Target, a bacterial toxin: MADYRLSRLALADLKAIALYTRQTWGLAQAQQYLAELEEMILRLASNSHLGRACDEIRKGYRRIEQRRHVLFYRVRRSSRSAQSETVEIIRILHARMLPGEHLGEE

Starting antibody Fv, with heavy and light chains each numbered sequentially: VH: QVQLVQSGAEVKKPGASVKVSCKASGYTSTDYWMHWVRQAPGQGLEWMGETSFSSGNTTYNEKFKGKATMTRDTSTSTAYMELSSLRSEDTAVYYCTIERAGGSAVDYWGQGTLVTVSS VL: DIVMTQTPLSLSVTPGQPASISCRSSQSLYSPYFENDLEWYLQKPGQSPKLLIYKASKRESGVPDRFSGSGSGTDFTLKISRVEAEDVGVYYCFQTVGFTSTFGQGTKLEIK

Backbone model:
Amino acid sequence: MADYRLSRLALADLKAIALYTRQTWGLAQAQQYLAELEEMILRLASNSHLGRACDEIRKGYRRIEQRRHVLFYRVRRSSRSAQSETVEIIRILHARMLPGEHLGEE
Amino acid sequence: QVQLVQSGAEVKKPGASVKVSCKASGYTSTDYWMHWVRQAPGQGLEWMGETSFSSGNTTYNEKFKGKATMTRDTSTSTAYMELSSLRSEDTAVYYCTIERAGGSAVDYWGQGTLVTVSS
Amino acid sequence: DIVMTQTPLSLSVTPGQPASISCRSSQSLYSPYFENDLEWYLQKPGQSPKLLIYKASKRESGVPDRFSGSGSGTDFTLKISRVEAEDVGVYYCFQTVGFTSTFGQGTKLEIK
């Protein structure tokens, strides 16, 4: 099973989503939604090619939709072990956002 | 140029079901959502639900859970909305409309499908 | 659900005069990504609805500049600086911020 991690910006995105959904959807809906996002991240860690390539936005990036949000990620391989992969979640953006305006450089 | 073409008007008896189609043409991406909107005679617009064309995920207005089933077929660029156990109060015009990513305001509506439920 | 309340529910306006329509939401429509994510639609008689304003204040392409939107949080306004005969119809506010989306009740605009 591949490991995963969130970038600093993706962590901030997740915190903003948690606050926003709690305020506007209520606690129960927000908790379920966050659990669904976390489940999607675990699925990506198990199968990093579930999302589609989006090289047109940023070379080497992939994306997958989870309800109202899109997870942008890339796959990194360890130089010390060819069998070791890490899924790096770059951003978690609202699906209505233009990703090119919000995807930063690493 | 994007167009949404809906299936034709339907006349149904109470208890029947109806399946309305909405075909998107001129749009090659699956990165959009299809919304369904109801307008009963002389009434305002009522949001029924949405389907992501990319994933097939659907969110329903609670009022229509168990009544409406929304699906899509990416190979034909067609969305579907099925109403079951029709009653006279289901008589309305049903619209499909696309929501695109980016918040750009290219917003397309189908022509509407009149569903009439009468004994 | 976020309740969208429009006032007035109908307007009768002499051509050339201004009109103003209010929309109030039961919860803030502020989004950290879109700010105030509120849309205005016009449904002319016998037609499908058409988008006028998005993100509270941005005019859709092809919409005359006599239409303007403003507001933030829970209070939004659509203004028509000089009403023309072609502006007749029903105006709706709409939100997609909540778990489900909702329309306001509509405001019918007529020419006096």

The site combines a helical stretch of the target, from A16 to Y33, with strands and loops spanning L50 to R52, R63 to H69 and I92 to L98. It offers aromatic rings, exposed backbone and several arginines. Every structure and binding effect here is a computed prediction, however plausible, and none has been measured. The starting antibody has no reliable modelled placement on the target. Each round is compared with the parent sequence, the best design up to that point.

In round one, heavy D31F with heavy E99V likely disfavors complex formation. The replacements exchange acids in CDR-H1 and CDR-H3 for hydrophobic residues. Neither parent nor variant settles into a dependable pose, so contacts cannot explain the result. Both acids stay.

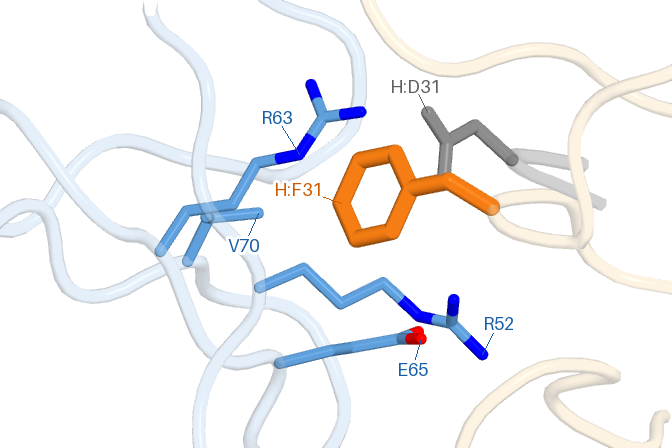
Heavy D31F with target R52, R63 and E65; close-ups show the old side chain in gray, the new in orange and target residues in blue. These views use one predicted model apiece and draw its polar contacts as dashes; the text counts only contacts that most of the models share.

In round two, the CDR-H2 variant heavy E50Y with heavy S52I is classed as affinity-enhancing by prediction. A defined pose appears, with heavy Y50 against target R68 and heavy I52 against target E65. Charged residues have hydrocarbon stems that rings and branched side chains can cover, which may be the benefit here. The pair enters the parent sequence.

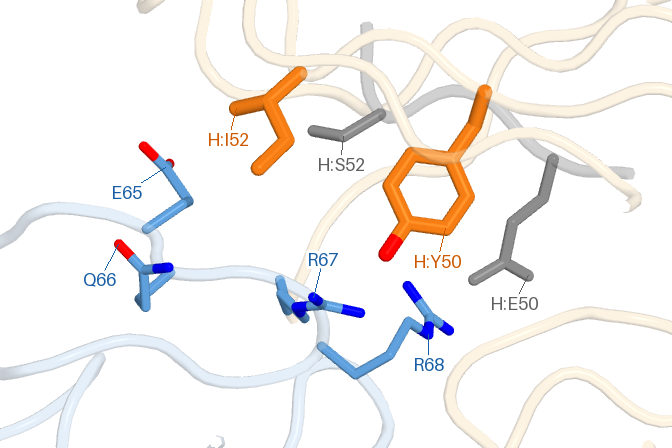
Heavy E50Y and S52I with target E65, R67 and R68.

In round three, heavy G103W with light T96Y and light V97H is predicted to be very unfavorable for binding. In the parent's CDR3 loops, heavy G103 makes backbone hydrogen bonds with target A95 and R96. Light T96 hydrogen-bonds to target R68, and light V97 touches target Y20 while its backbone bonds to target H94. The variant has no trustworthy pose. Three new rings may crowd this region, but none can be blamed individually, and all are discarded.

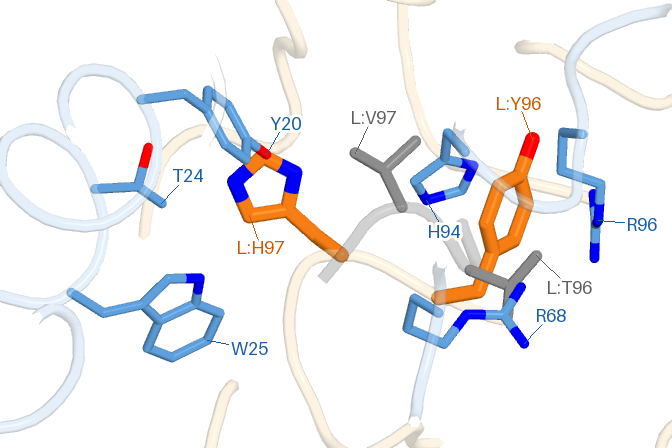
Light T96Y and V97H with target Y20, R68, H94 and R96.

In round four, predicted affinity for the heavy S54Y variant goes up. This CDR-H2 serine hydrogen-bonds to target R52 and E65. Tyrosine trades those bonds for one to the backbone of target L50 and lays its ring against target G51 and R52. Glycine leaves the backbone exposed, so a flat ring with a polar tip plausibly fits well. The replacement is kept.

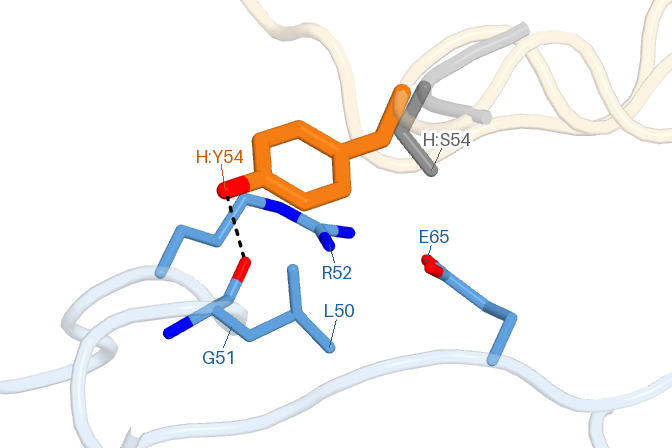
Heavy S54Y with target L50, G51, R52 and E65.

In round five, light Y33F likely disfavors complex formation, and strongly. This CDR-L1 tyrosine hydrogen-bonds to target D13 and contacts target D13, A16 and M97. Phenylalanine lacks only the hydroxyl, yet the pose becomes uncertain. We can infer that the position prefers some polar character. The parent stands.

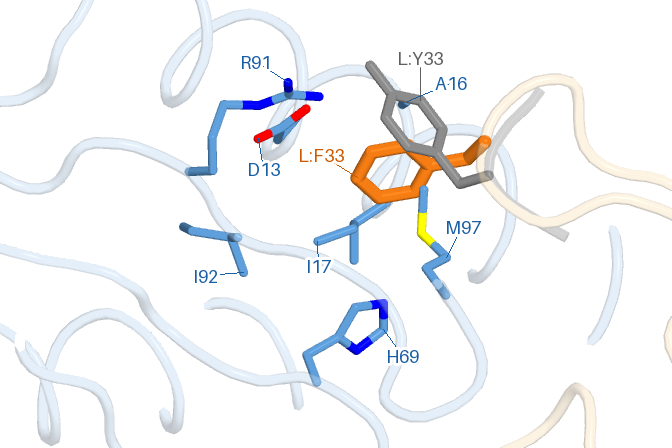
Light Y33F with target D13, A16 and M97.

In round six, variant heavy Y50E is predicted to be sharply affinity-lowering. It restores the starting glutamate, removing the ring that rests on target R68, and no reliable pose remains. An acid beside an arginine looks attractive on paper, but packing appears to matter more here. This isolates heavy Y50 as a contributor, and it is retained.

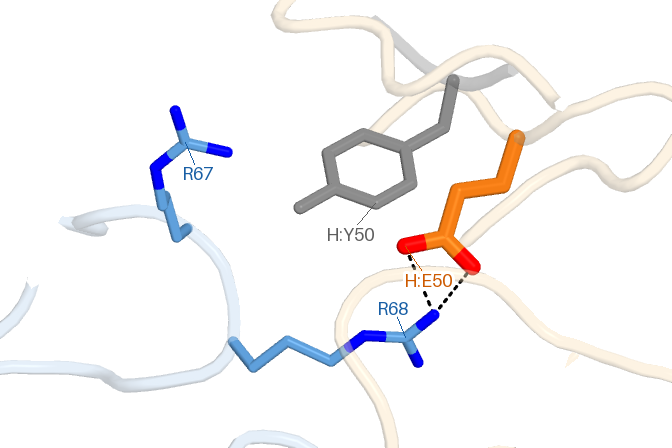
Heavy Y50E with target R67 and R68.

In round seven, heavy D31R with heavy Y50W is highly unfavorable for modelled binding. Heavy D31 forms a salt bridge with target R63, and heavy Y50 covers target R68. The variant cannot be placed with confidence. Arginine may be repelled by target R63, and tryptophan may fit poorly where tyrosine sits, but these effects cannot be separated. Neither replacement is kept.

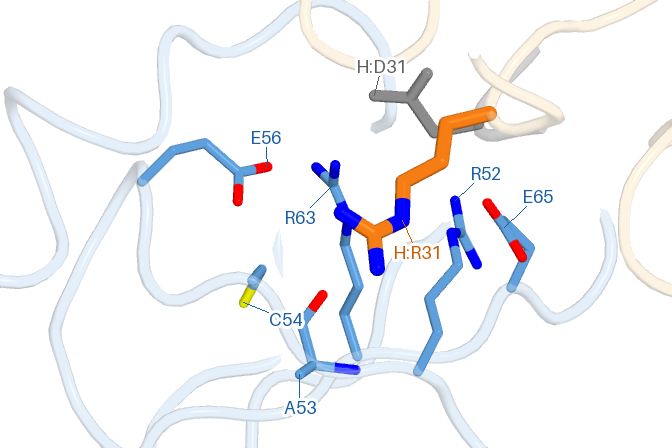
Heavy D31R with target R52, R63 and E65, the variant laid onto the earlier design's pose.

In round eight, predicted affinity for the heavy Y54D variant goes down steeply. The tyrosine's contacts with target L50, G51 and R52 give way to an undefined pose. Although target R52 is positive, a short acid probably cannot substitute for the ring, and target E65 may repel it. Tyrosine stays.

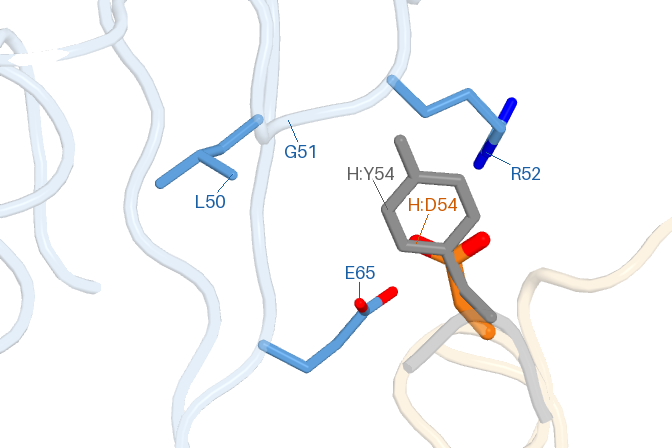
Heavy Y54D with target L50, G51, R52 and E65.

In round nine, heavy Y54N with heavy S104K likely works against complex formation. Asparagine only grazes target L50, I64 and E65, losing the tyrosine's packing and hydrogen bond. In CDR-H3, heavy K104 gains a backbone bond to target R96, where serine has no lasting contact. The lost ring may outweigh that gain, though the added positive charge could also cost something. The parent is unchanged.

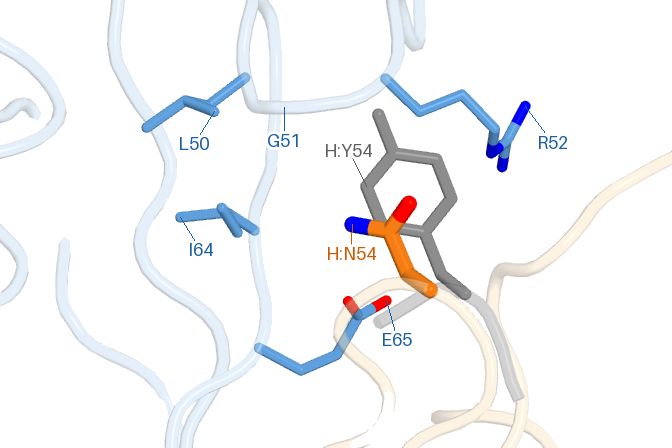
Heavy Y54N with target L50, G51, R52, I64 and E65.

In round ten, variant light Y33D with light T96P is predicted to be affinity-enhancing. Light D33 keeps contact with target M97 but gives up target D13 and A16. Light P96 loses threonine's side-chain bond to target R68, keeps the backbone bond and rests against target R96. Elsewhere, heavy W33 reaches target V70 and heavy Y54 adds packing with target L50 and I64, while light Q27 and S28 release target T24 and Y20.

The bond to target D13 is thus dispensable in this combination. Aspartate keeps light position 33 polar, and proline may steady CDR-L3, but the credit belongs to the pair. Both are carried forward.

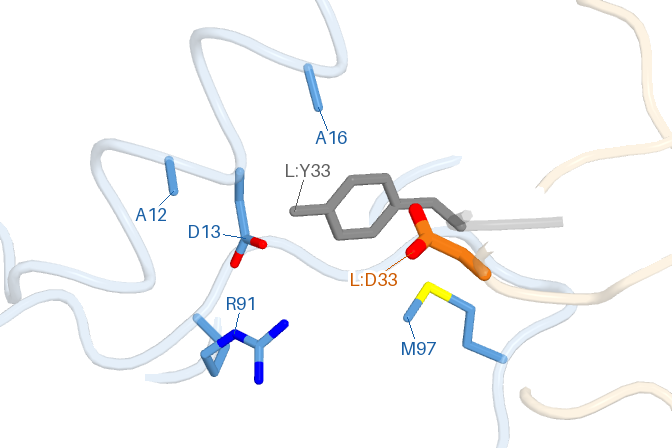
Light Y33D with target D13, A16 and M97.

In round eleven, heavy Y54P with heavy G102E and light F34A is expected to be very unfavorable for binding. Heavy P54 retains only target R52 from the tyrosine's broad patch. Heavy E102 merely brushes target M97 and L98, losing glycine's backbone bonds to target A95 and M97. Light A34 abandons the ring's packing on target H94, R96 and M97. New contacts from heavy E99 and light Q27 apparently cannot offset these losses, and the variant is dropped.

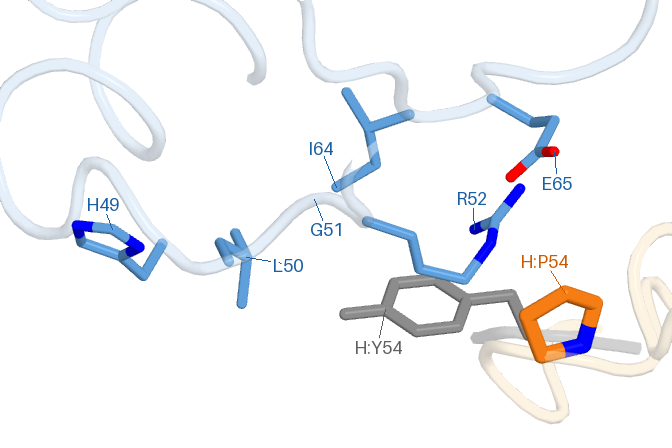
Heavy Y54P with target L50, G51, R52 and I64.

In round twelve, predicted affinity for the heavy Y54M and light D37G variant goes down. Methionine touches target R52 but loses the remaining packing and the bond to target L50. Glycine in CDR-L1 removes light D37's salt bridge with target R96. Either loss could explain the decline, despite some added light-chain packing on target Y20, T24 and H94. The parent is retained.

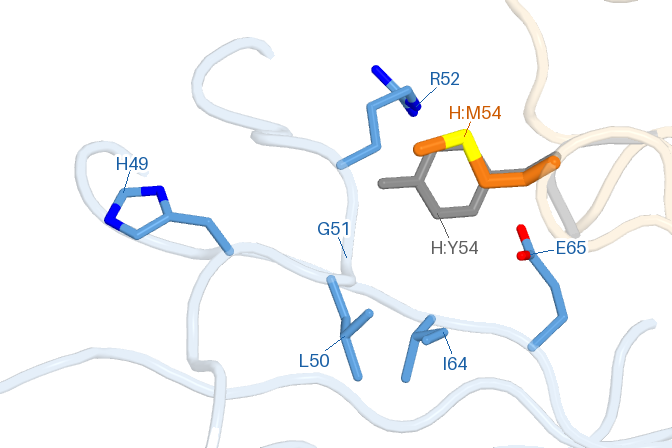
Heavy Y54M with target L50, G51, R52 and I64.

In round thirteen, heavy W33Y with heavy T59D and light Y30V likely favors complex formation. In CDR-H1, heavy Y33 preserves tryptophan's packing on target E65 and A95 and its bond to the backbone of target R67, while exchanging target V70 for R68. Heavy positions 59 and light 30 previously have no stable contacts. Now heavy D59 lies against target R67, a plausible electrostatic match although no salt bridge is modelled, and light V30 skims target Y20.

Light I2, Q27 and S28 also engage target T24 and Y20, while a few contacts with target L50 and M97 disappear. No single replacement can claim the gain, and all three join the parent sequence.

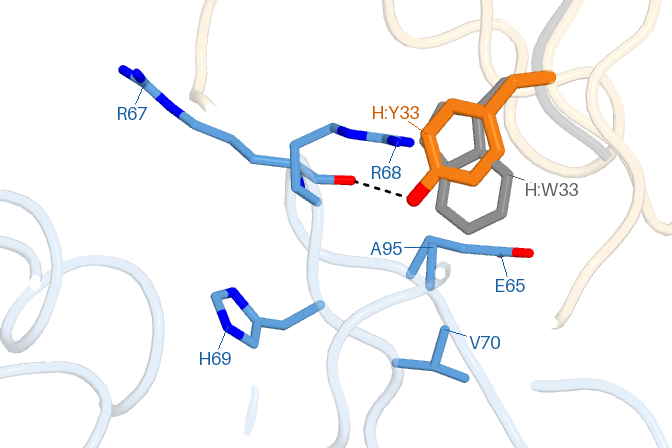
Heavy W33Y with target E65, R67, R68, V70 and A95.

In round fourteen, variant heavy G103Y with light P96L is predicted to be roughly affinity-preserving. Heavy position 103 makes only glancing contact, with target A95 and R96 as glycine and with target R96 and L98 as tyrosine. Light L96 matches proline's backbone bond to target R68 and packing on target R96. With so little changed, the tie is unsurprising, and the parent stays.

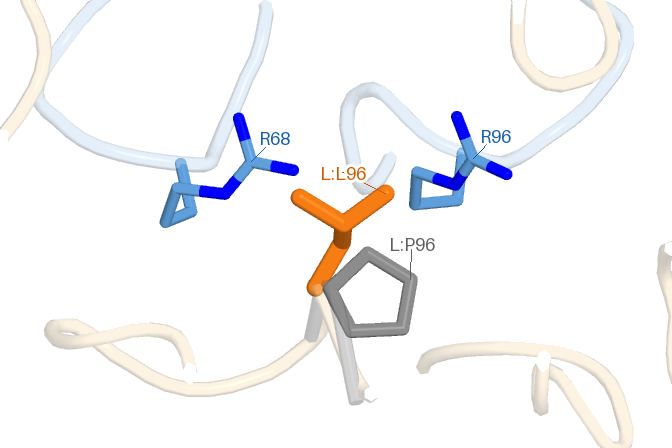
Light P96L with target R68 and R96.

In round fifteen, heavy G103H is about neutral for predicted binding. Histidine just brushes target L98 in place of glycine's faint contacts with target A95 and R96. This position seems to tolerate a ring without profiting from it. Glycine is kept.

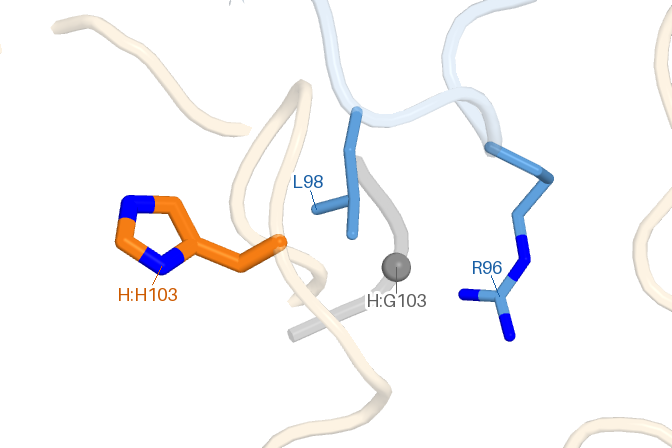
Heavy G103H with target R96 and L98.

The best design is the round thirteen sequence: VH: QVQLVQSGAEVKKPGASVKVSCKASGYTSTDYYMHWVRQAPGQGLEWMGYTIFYSGNTDYNEKFKGKATMTRDTSTSTAYMELSSLRSEDTAVYYCTIERAGGSAVDYWGQGTLVTVSS VL: DIVMTQTPLSLSVTPGQPASISCRSSQSLVSPDFENDLEWYLQKPGQSPKLLIYKASKRESGVPDRFSGSGSGTDFTLKISRVEAEDVGVYYCFQPVGFTSTFGQGTKLEIK

It carries heavy W33Y, E50Y, S52I, S54Y and T59D, and light Y30V, Y33D and T96P. Its predicted binding is far better than that of the start, and its interface is confidently modelled.

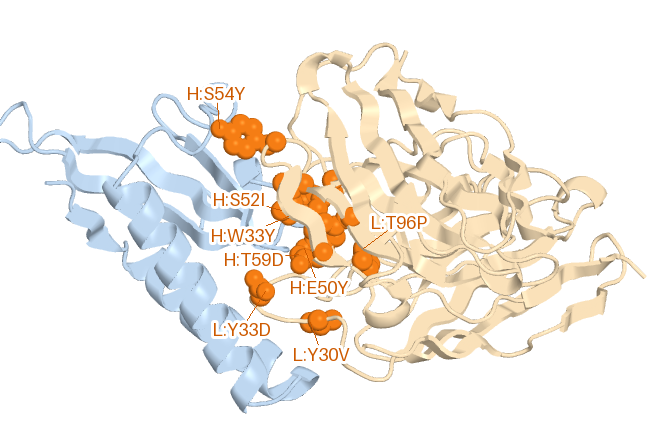
The whole final complex, target pale blue and binder pale orange, with side chains that differ from the start as orange spheres.

The predictions favor a binder that covers this target's arginines with rings and places acids at selected spots around them. The firmest evidence is for tyrosine at heavy 50, against target R68, and at heavy 54, against target G51 and R52 with hydrogen bonds to the nearby backbone. Heavy Y33 and I52 add packing on target E65. The modelled salt bridges run from heavy D31 to target R52 and R63, from heavy E99 to target R68 and R96, and from light D37 and E39 to target R96.

The models also favor glycine at heavy 102, bonded backbone to backbone with target A95, and a polar residue at light 33, where aspartate finally hydrogen-bonds to target H69. Light F34 supplies a ring against target Y20 and H94, and light F99 another against target T21, W25, Q29, Y33 and R67. Light 96 accepts proline or leucine, and heavy 103 offers little to gain. The predictions argue against acids at heavy 50 or 54 and phenylalanine at light 33 and, less directly because other replacements came with them, against removing the bridging acids or the ring at light 34.